The target was a potassium transporter from Nocardia.

Target sequence: MDLTLKTETFGQDDQSWLASAEGTDRARTITLDLSTFAGADYTDGYLKSGWTLRKLGSGKYGKRSDGDTEAIAGHLLTAVRVPTGATKVAGALLWHGAVYAAKVPNPPNAAGQATAKAVSYF

Starting minibinder, 90 residues: GIQYRFQQAWDILADILLDLDDNDDDDDDQEERLQQLLDSLNQLLARYLRIRFGGDGDGDGDDDIRRLTEEFQQLQQQAQAFARDYYSHS

Backbone model:
């Protein structure tokens, strides 16, 4: 139980951008196109959870910026390690749920938030 | 902790997923087993997050977290075993 309690404490920062647990049981494994991310987006070799994502024409998912025309597909549910030289990595997509927009690494503006069909922003 | 165990297991399996995508001749059974492990990790994480937000299991949180931790440990061991088999035969 002591380990479990310490795990709760250490894990509290990873998904602070979630407004609820809604949709987290429906997350899907996706492939991230790392060419859409830059080196400044990584923290200690990881992409932090919460990144606003768009679906690319290839079927992979990439970083969405406010200037992109694609709709928000969802958010990266869990942090992922990005090995040096990798072009893609697996991630978990939150496609439905509730999100604190200002707490994700790349906060979508109001126009971007309006494109999301299954995510509520707070 | 649970998040740490999840991250370690996910990192291991994600590395293999990249390798499998690069090799068109990979065994379909390996890819299926990999997807099952990834799905299992996602489901356990979802159960953890529901407890954290006070959903199901309120009032029983200590027992729920203990069981969940044991399931993560088993899955982490399975991910490590899968990786050992994969790299020993690749």
């Amino acid at each position: 139980m002591d380990l479990t309690l310490k795990t709760e404490t250490f894990g509290q920062d990873d998904q602070s951008w979630l407004a609820s647990a809604e949709g987290t049981d429906r997350a899907r494994t996706i492939t991230l196109d790392l060419s859409t991310f830059a080196g400044a987006d990584y923290t200690d070799g990881y992409l932090k959870s919460g990144w606003t994502l768009r679906k690319l024409g290839s079927g992979k998912y990439g970083k969405r910026s406010d200037g992109d025309t694609e709709a928000i597909a969802g958010h990266l549910l869990t942090a992922v390690r990005v090995p040096t030289g990798a072009t893609k990595v697996a991630g978990a997509l939150l496609w439905h749920g509730a999100v604190y927009a200002a707490k994700v690494p790349n906060p979508p503006n109001a126009a971007g938030q309006a494109t999301a069909k299954a995510v509520s922003y707070f | 902790g649970i998040q740490y165990r999840f991250q370690q297991a996910w990192d291991i399996l994600a590395d293999i997923l990249l390798d499998l995508d690069d090799n068109d001749d990979d065994d379909d059974d390996q890819e299926e087993r990999l997807q099952q492990l990834l799905d299992s990790l996602n489901q356990l994480l979802a159960r953890y997050l529901r407890i954290r937000f006070g959903g199901d299991g309120d009032g029983d949180g200590d027992d729920d977290i203990r069981r969940l931790t044991e399931e993560f440990q088993q899955l982490q061991q399975q991910a490590q075993a899968f990786a050992r088999d994969y790299y020993s035969h690749s």

All structures and binding effects here were computed rather than measured, and they may be mistaken.

The first variant carried Gln73→Glu, in helix 3 of the binder, where the glutamine had no lasting contact with the target. It ranked about level with the starting design, which remained the reference, meaning the best design so far. The glutamate made no lasting contact either, so its charge probably had little to act on.

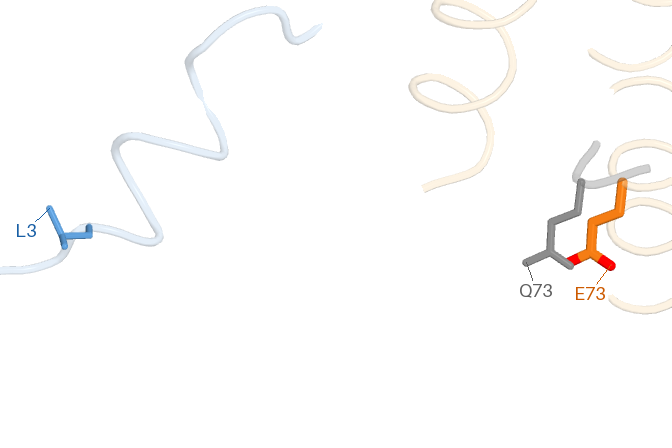
Gln73→Glu, with the old side chain in gray, the new one in orange and the target's Leu3 in blue. Only one of the repeated predictions is pictured each time, with dashes for its possible hydrogen bonds; the text follows the consensus of the predictions, so the two can differ.

Gln73→Asp put a shorter acid in place of that same unengaged glutamine. Predicted binding was essentially unchanged. The aspartate also stayed off the target. Elsewhere, binder Trp10 and Arg52 gained packing against target Thr29 and Asp14, respectively, while binder Asp11 lost its hydrogen bond to target Tyr46. The substitution was not kept.

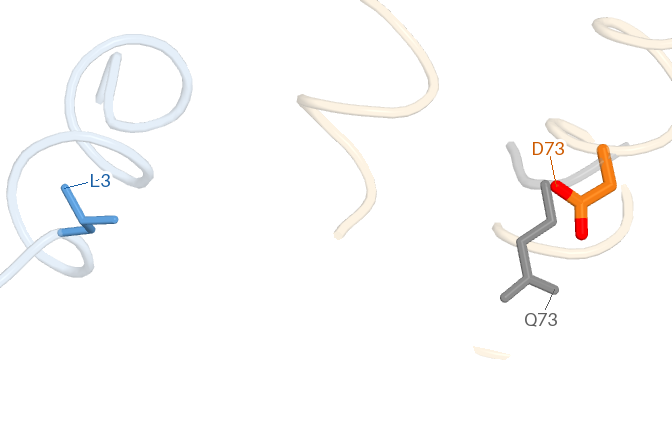
Gln73→Asp, shown with the target's Leu3.

In helix 1, Gln3→Arg replaced a glutamine that formed a hydrogen bond with the target's Gln15. This variant scored alongside the reference and was set aside. Arginine bonded to the same partner, which suggested that either polar side chain could do the job and that the positive charge added little.

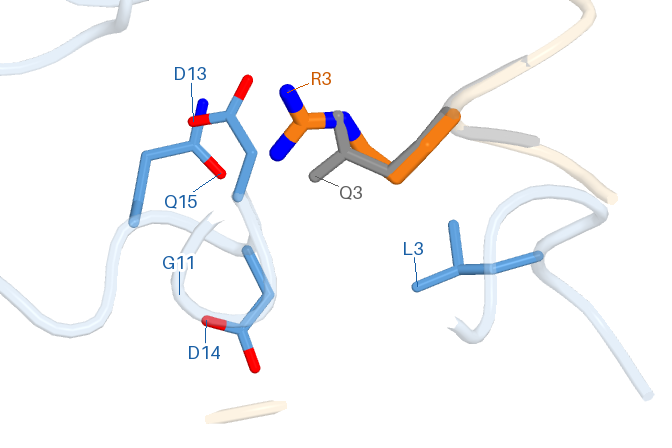
Gln3→Arg, with target residues including Asp13, Asp14 and Gln15.

One turn along the helix came Gln7→Ile. The glutamine lay against the target's Tyr46 and made a hydrogen bond to the backbone of its Ala79. The variant was predicted to bind more weakly, so glutamine stayed. No reliable bound arrangement emerged, leaving no new contacts to inspect. An isoleucine side chain cannot form hydrogen bonds, however, and losing the link to the target's backbone was a plausible cause.

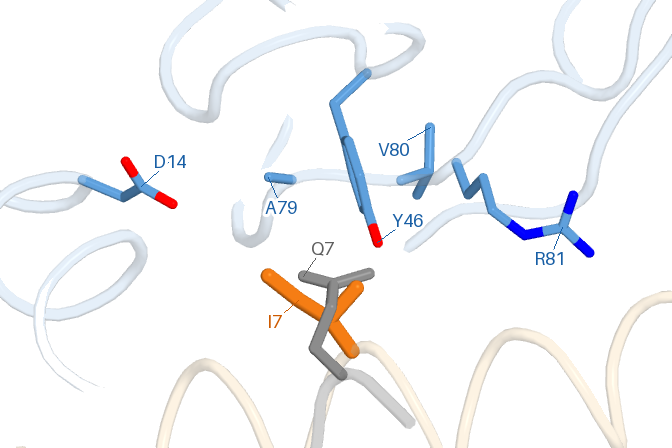
Gln7→Ile, with target residues including Tyr46, Ala79 and Arg81.

Asp22→Glu, farther down helix 1, lengthened an acid that only grazed the target's Lys88. The ranking hardly moved, and the reference stood. Glutamate made no persistent contact, so the extra reach apparently did not secure a salt bridge with the lysine.

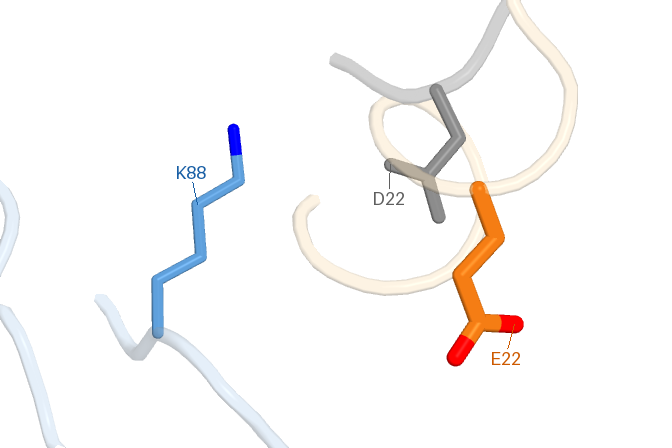
Asp22→Glu, shown with the target's Lys88.

Leu18→Trp changed a helix 1 leucine of the binder that rested on Lys88 and Val89, in a strand of the target. It scored below the reference and was dropped. The binder could not be placed on the target with confidence, so the explanation was tentative: tryptophan's large, rigid ring system may have been too bulky to fit between helix and strand.

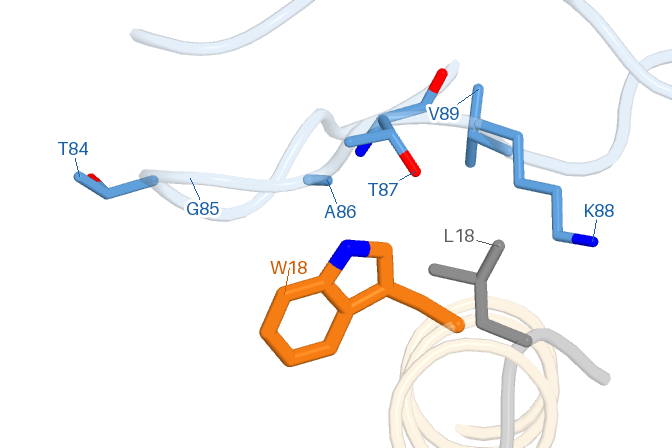
Binder Leu18→Trp, with the target's stretch from Thr84 to Val89.

Leu18→Ile exchanged that same leucine, on target Lys88 and Val89, for its isomer. This variant was predicted to bind more tightly and became the reference. Isoleucine kept the same packing partners, and elsewhere binder Arg52 came to lie against target Asp14. Isoleucine has leucine's size but branches closer to the backbone. Taken with the tryptophan result, this suggested a site sensitive to shape, although the contacts did not reveal exactly why one isomer was preferred.

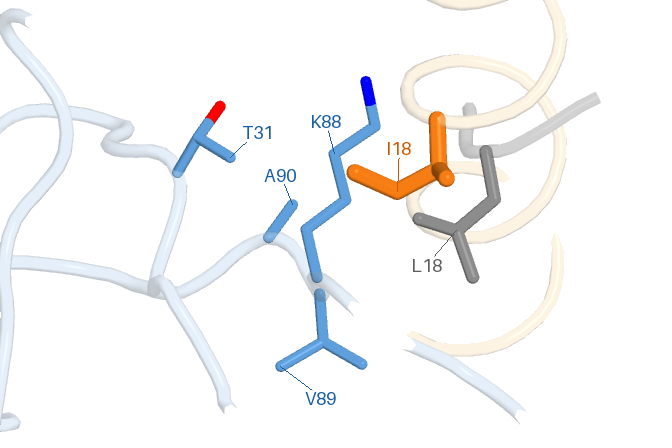
Binder Leu18→Ile, with the target's Thr31, Lys88, Val89 and Ala90.

With Ile18 in place, Gln3→Pro removed the helix 1 glutamine that bonded to target Gln15. The variant ranked about the same and was not adopted. Proline lost the hydrogen bond and merely brushed target Gly11, so the bond seemed dispensable. Proline is also often tolerated in the first turn of a helix, where its missing backbone hydrogen matters little.

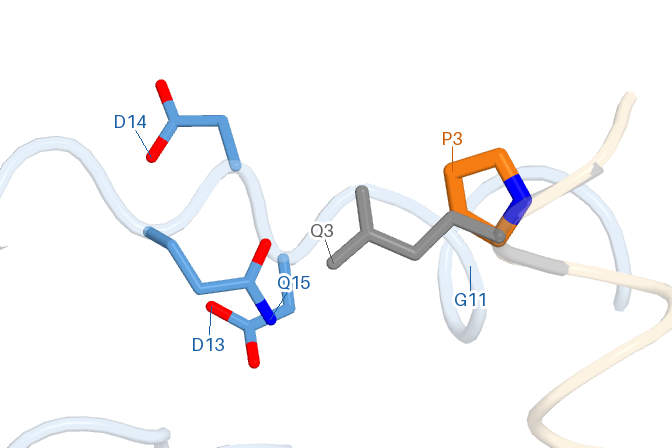
Gln3→Pro, with the target's Gly11, Asp13, Asp14 and Gln15.

In helix 2, Gln35→Asn shortened a side chain that just reached the target's Thr29. There was no appreciable change in predicted binding, and glutamine was retained. Asparagine had no regular partner on the target, and the packing of binder Arg52 on target Asp14 disappeared. That loss cost little, which argued against crediting this contact for the earlier gain with Ile18.

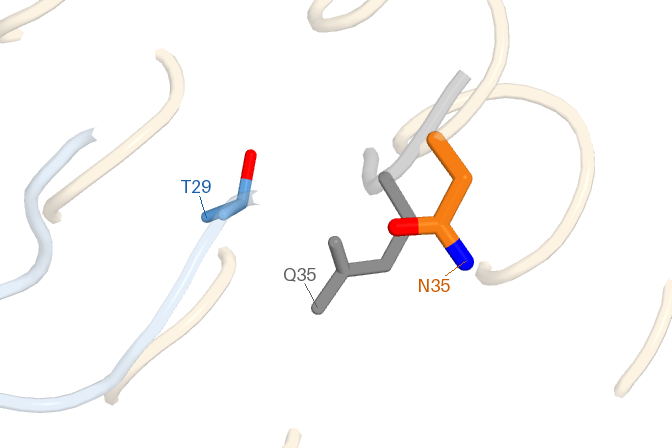
Gln35→Asn, shown with the target's Thr29.

Asn42→Asp, also in helix 2, altered a residue in glancing contact with the target's Thr24, Ala27, Arg28, Thr29 and Ala92. It ranked far worse than the reference and was discarded. The prediction gave no trustworthy complex. Since the two side chains are nearly the same size, the likely trouble was chemical: a charged group is costly to strip of water, and this partly nonpolar patch may have offered too little in return, even with Arg28 nearby.

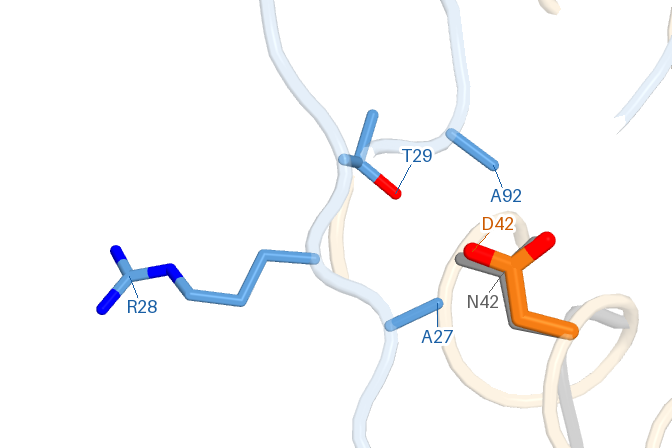
Asn42→Asp, with the target's Ala27, Arg28, Thr29 and Ala92.

Asp39→Arg reversed the charge of a helix 2 residue that lightly touched target Thr29. The variant scored above the reference and took its place, so Arg39 was carried forward with Ile18. The arginine itself held no consistent contact with the target. New packing appeared elsewhere, with binder Gln7 on target Ala79, binder Leu49 on target Leu18, and binder Phe53 on target Ala19. The benefit may have been indirect, through the seating or overall charge of this acidic binder, but local contacts did not explain it.

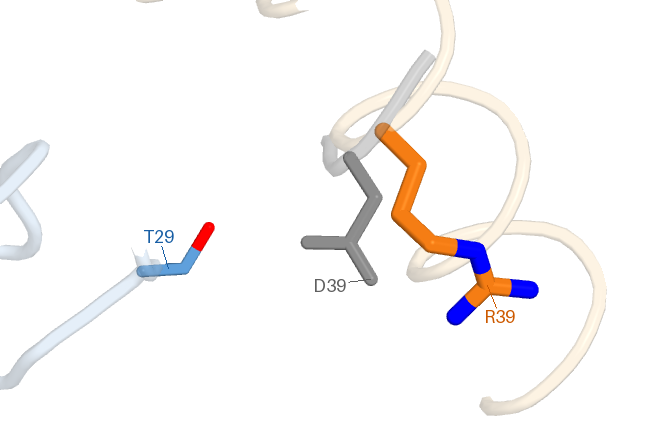
Asp39→Arg, shown with the target's Thr29.

Gly1→Tyr added an aromatic ring at the binder's amino terminus, where the glycine had no stable contact with the target. Weaker binding was predicted, and the glycine stayed. Tyrosine found no partner, while binder Gln7 lost its packing on target Ala79 and binder Asp11 lost its hydrogen bond to target Tyr46. The substitution may have disturbed how helix 1 sat, without contributing anything of its own.

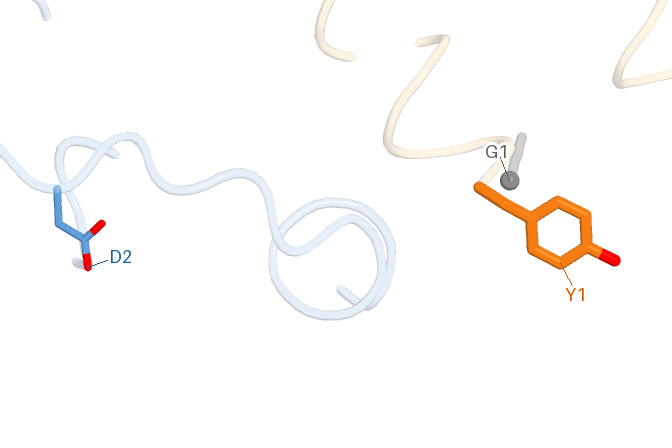
Gly1→Tyr, shown with the target's Asp2.

Asn42→Leu replaced the helix 2 asparagine, which in the current reference skimmed the target's Ala27, Thr29 and Ala92. This variant was predicted to bind far more tightly, and Leu42 joined Ile18 and Arg39 in the new reference. Leucine packed against target Ala92. The gain came even though binder Gln43 lost its hydrogen bond to the backbone of target Asp25, and binder Ala46 no longer rested on target Thr24. Among three side chains of similar size, the charged one had ranked lowest and the hydrophobic one highest, as would be expected if binding shielded this position from water.

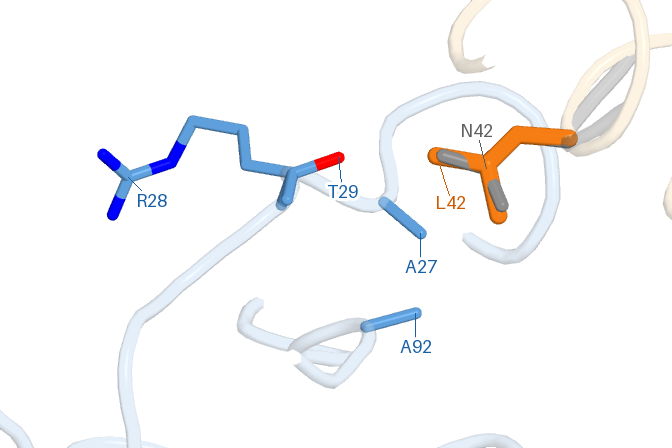
Asn42→Leu, with the target's Ala27, Arg28, Thr29 and Ala92.

Farther along helix 2, Phe53→Ile removed a ring that lay across the target's loop residues Leu18, Ala19, Ser20 and Ala21. The result was roughly a tie, and phenylalanine was kept. Of that stretch, isoleucine covered only Leu18 and Ser20. Meanwhile, binder Gln3 gained a hydrogen bond to the backbone of target Asp13, and binder Ala46 and Leu49 packed against target Thr24 and Gln15, respectively. These additions may have offset the smaller footprint.

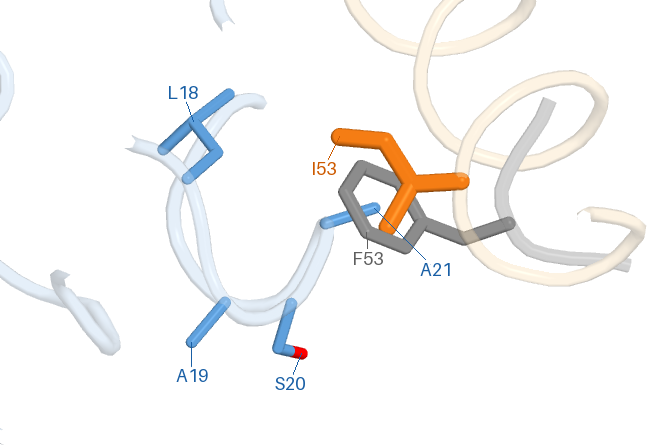
Phe53→Ile, with the target's Leu18, Ala19, Ser20 and Ala21.

Gln3→Pro was then tried in this newer reference, where the glutamine still bonded to target Gln15. It scored about even and was left behind. Proline now sat against target Gly11, and binder Gln43 recovered its hydrogen bond to the backbone of target Asp25. Once again, the bond to Gln15 appeared replaceable.

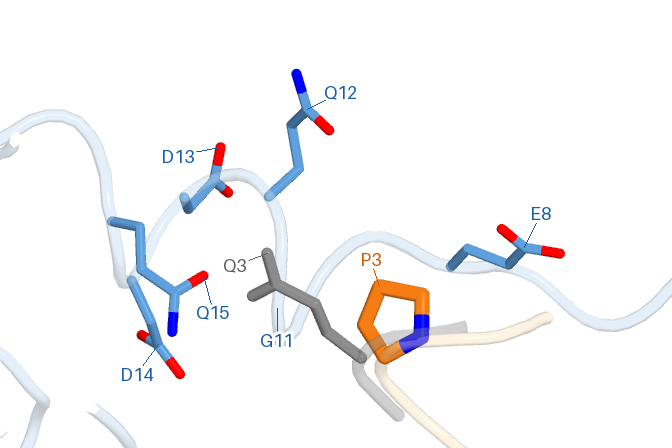
Gln3→Pro, with target residues including Glu8, Gly11 and Gln15.

Leu45→Phe enlarged a helix 2 side chain that leaned on the target's Leu77. The variant was predicted to bind about as tightly as the reference, which was retained. Phenylalanine contacted target Gln15 and Thr78 instead. The backbone of binder Gly1 gained a hydrogen bond to target Glu8, and binder Gln43 and Ala46 regained their respective contacts with target Asp25 and Thr24. The ring seemed to trade one packing arrangement for a comparable one, and the added contacts brought no clear advantage.

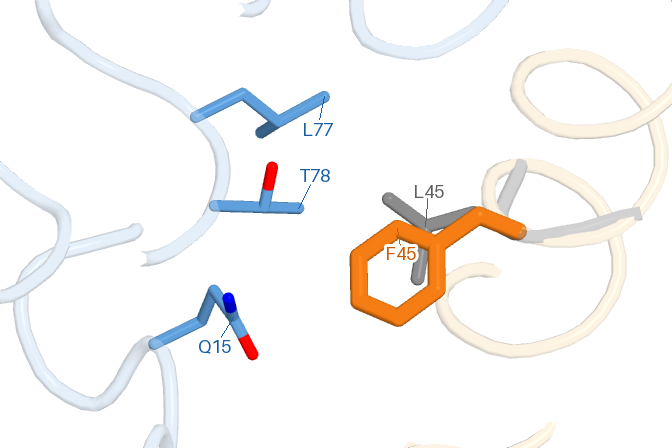
Leu45→Phe, with the target's Gln15, Leu77 and Thr78.

Asp64→Glu lengthened a helix 3 acid that did not engage the target. The ranking stayed much the same, and so aspartate remained. Glutamate was also out of contact, and a conservative exchange away from the interface presumably had little means of affecting it.

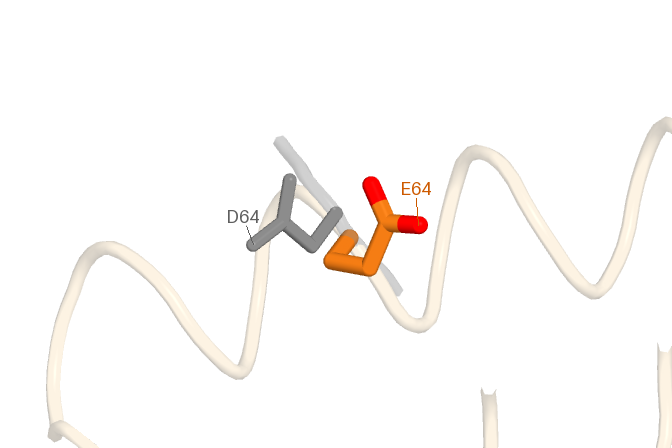
Asp64→Glu, with no target residue near enough to be drawn.

The best design overall combined Leu18→Ile, Asp39→Arg and Asn42→Leu. It ranked far better than the starting design, and its interface was predicted with confidence.

Final sequence: GIQYRFQQAWDILADILIDLDDNDDDDDDQEERLQQLLRSLLQLLARYLRIRFGGDGDGDGDDDIRRLTEEFQQLQQQAQAFARDYYSHS

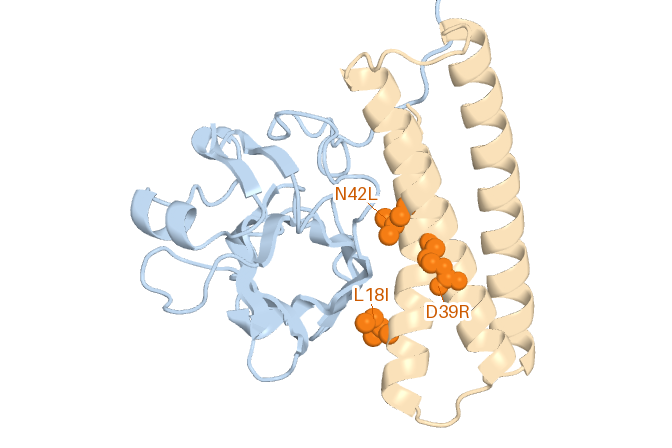
The whole final complex, with the target in pale blue, the binder in pale orange and the side chains that differ from the start as orange spheres.

Against this target, the predictions favored an interface carried by helices 1 and 2. On helix 1, binder Gln7 and Trp10 combined packing with hydrogen bonds to the target's backbone, at Ala79 and Ala90, respectively. Binder Phe6 rested on target Thr78, and binder Ile18 on target Lys88 and Val89. Acids supplied salt bridges, from binder Asp11 and Asp15 to target Arg81, and from binder Asp21 and Asp22 to target Lys88. Helix 2 presented a nonpolar face of Leu42, Leu45, Ala46, Leu49 and Phe53 to the target's Ala92, Leu77 and the loop from Leu18 to Asp25. Many of these binder positions were never varied, so their roles rested on the modelled structure alone.

The clearest predicted preferences were for a hydrophobic leucine at binder position 42, a compact, branched isoleucine at 18 and a hydrogen-bonding glutamine at 7, with arginine favored over aspartate at 39 for less certain reasons. Positions 45 and 53 each accepted another hydrophobic residue, while the substitutions at 3, 22, 35, 64 and 73 made little difference. The choices to avoid, according to the predictions, were tyrosine at the amino terminus, a nonpolar isoleucine at 7, a bulky tryptophan at 18 and, above all, a negatively charged aspartate at 42.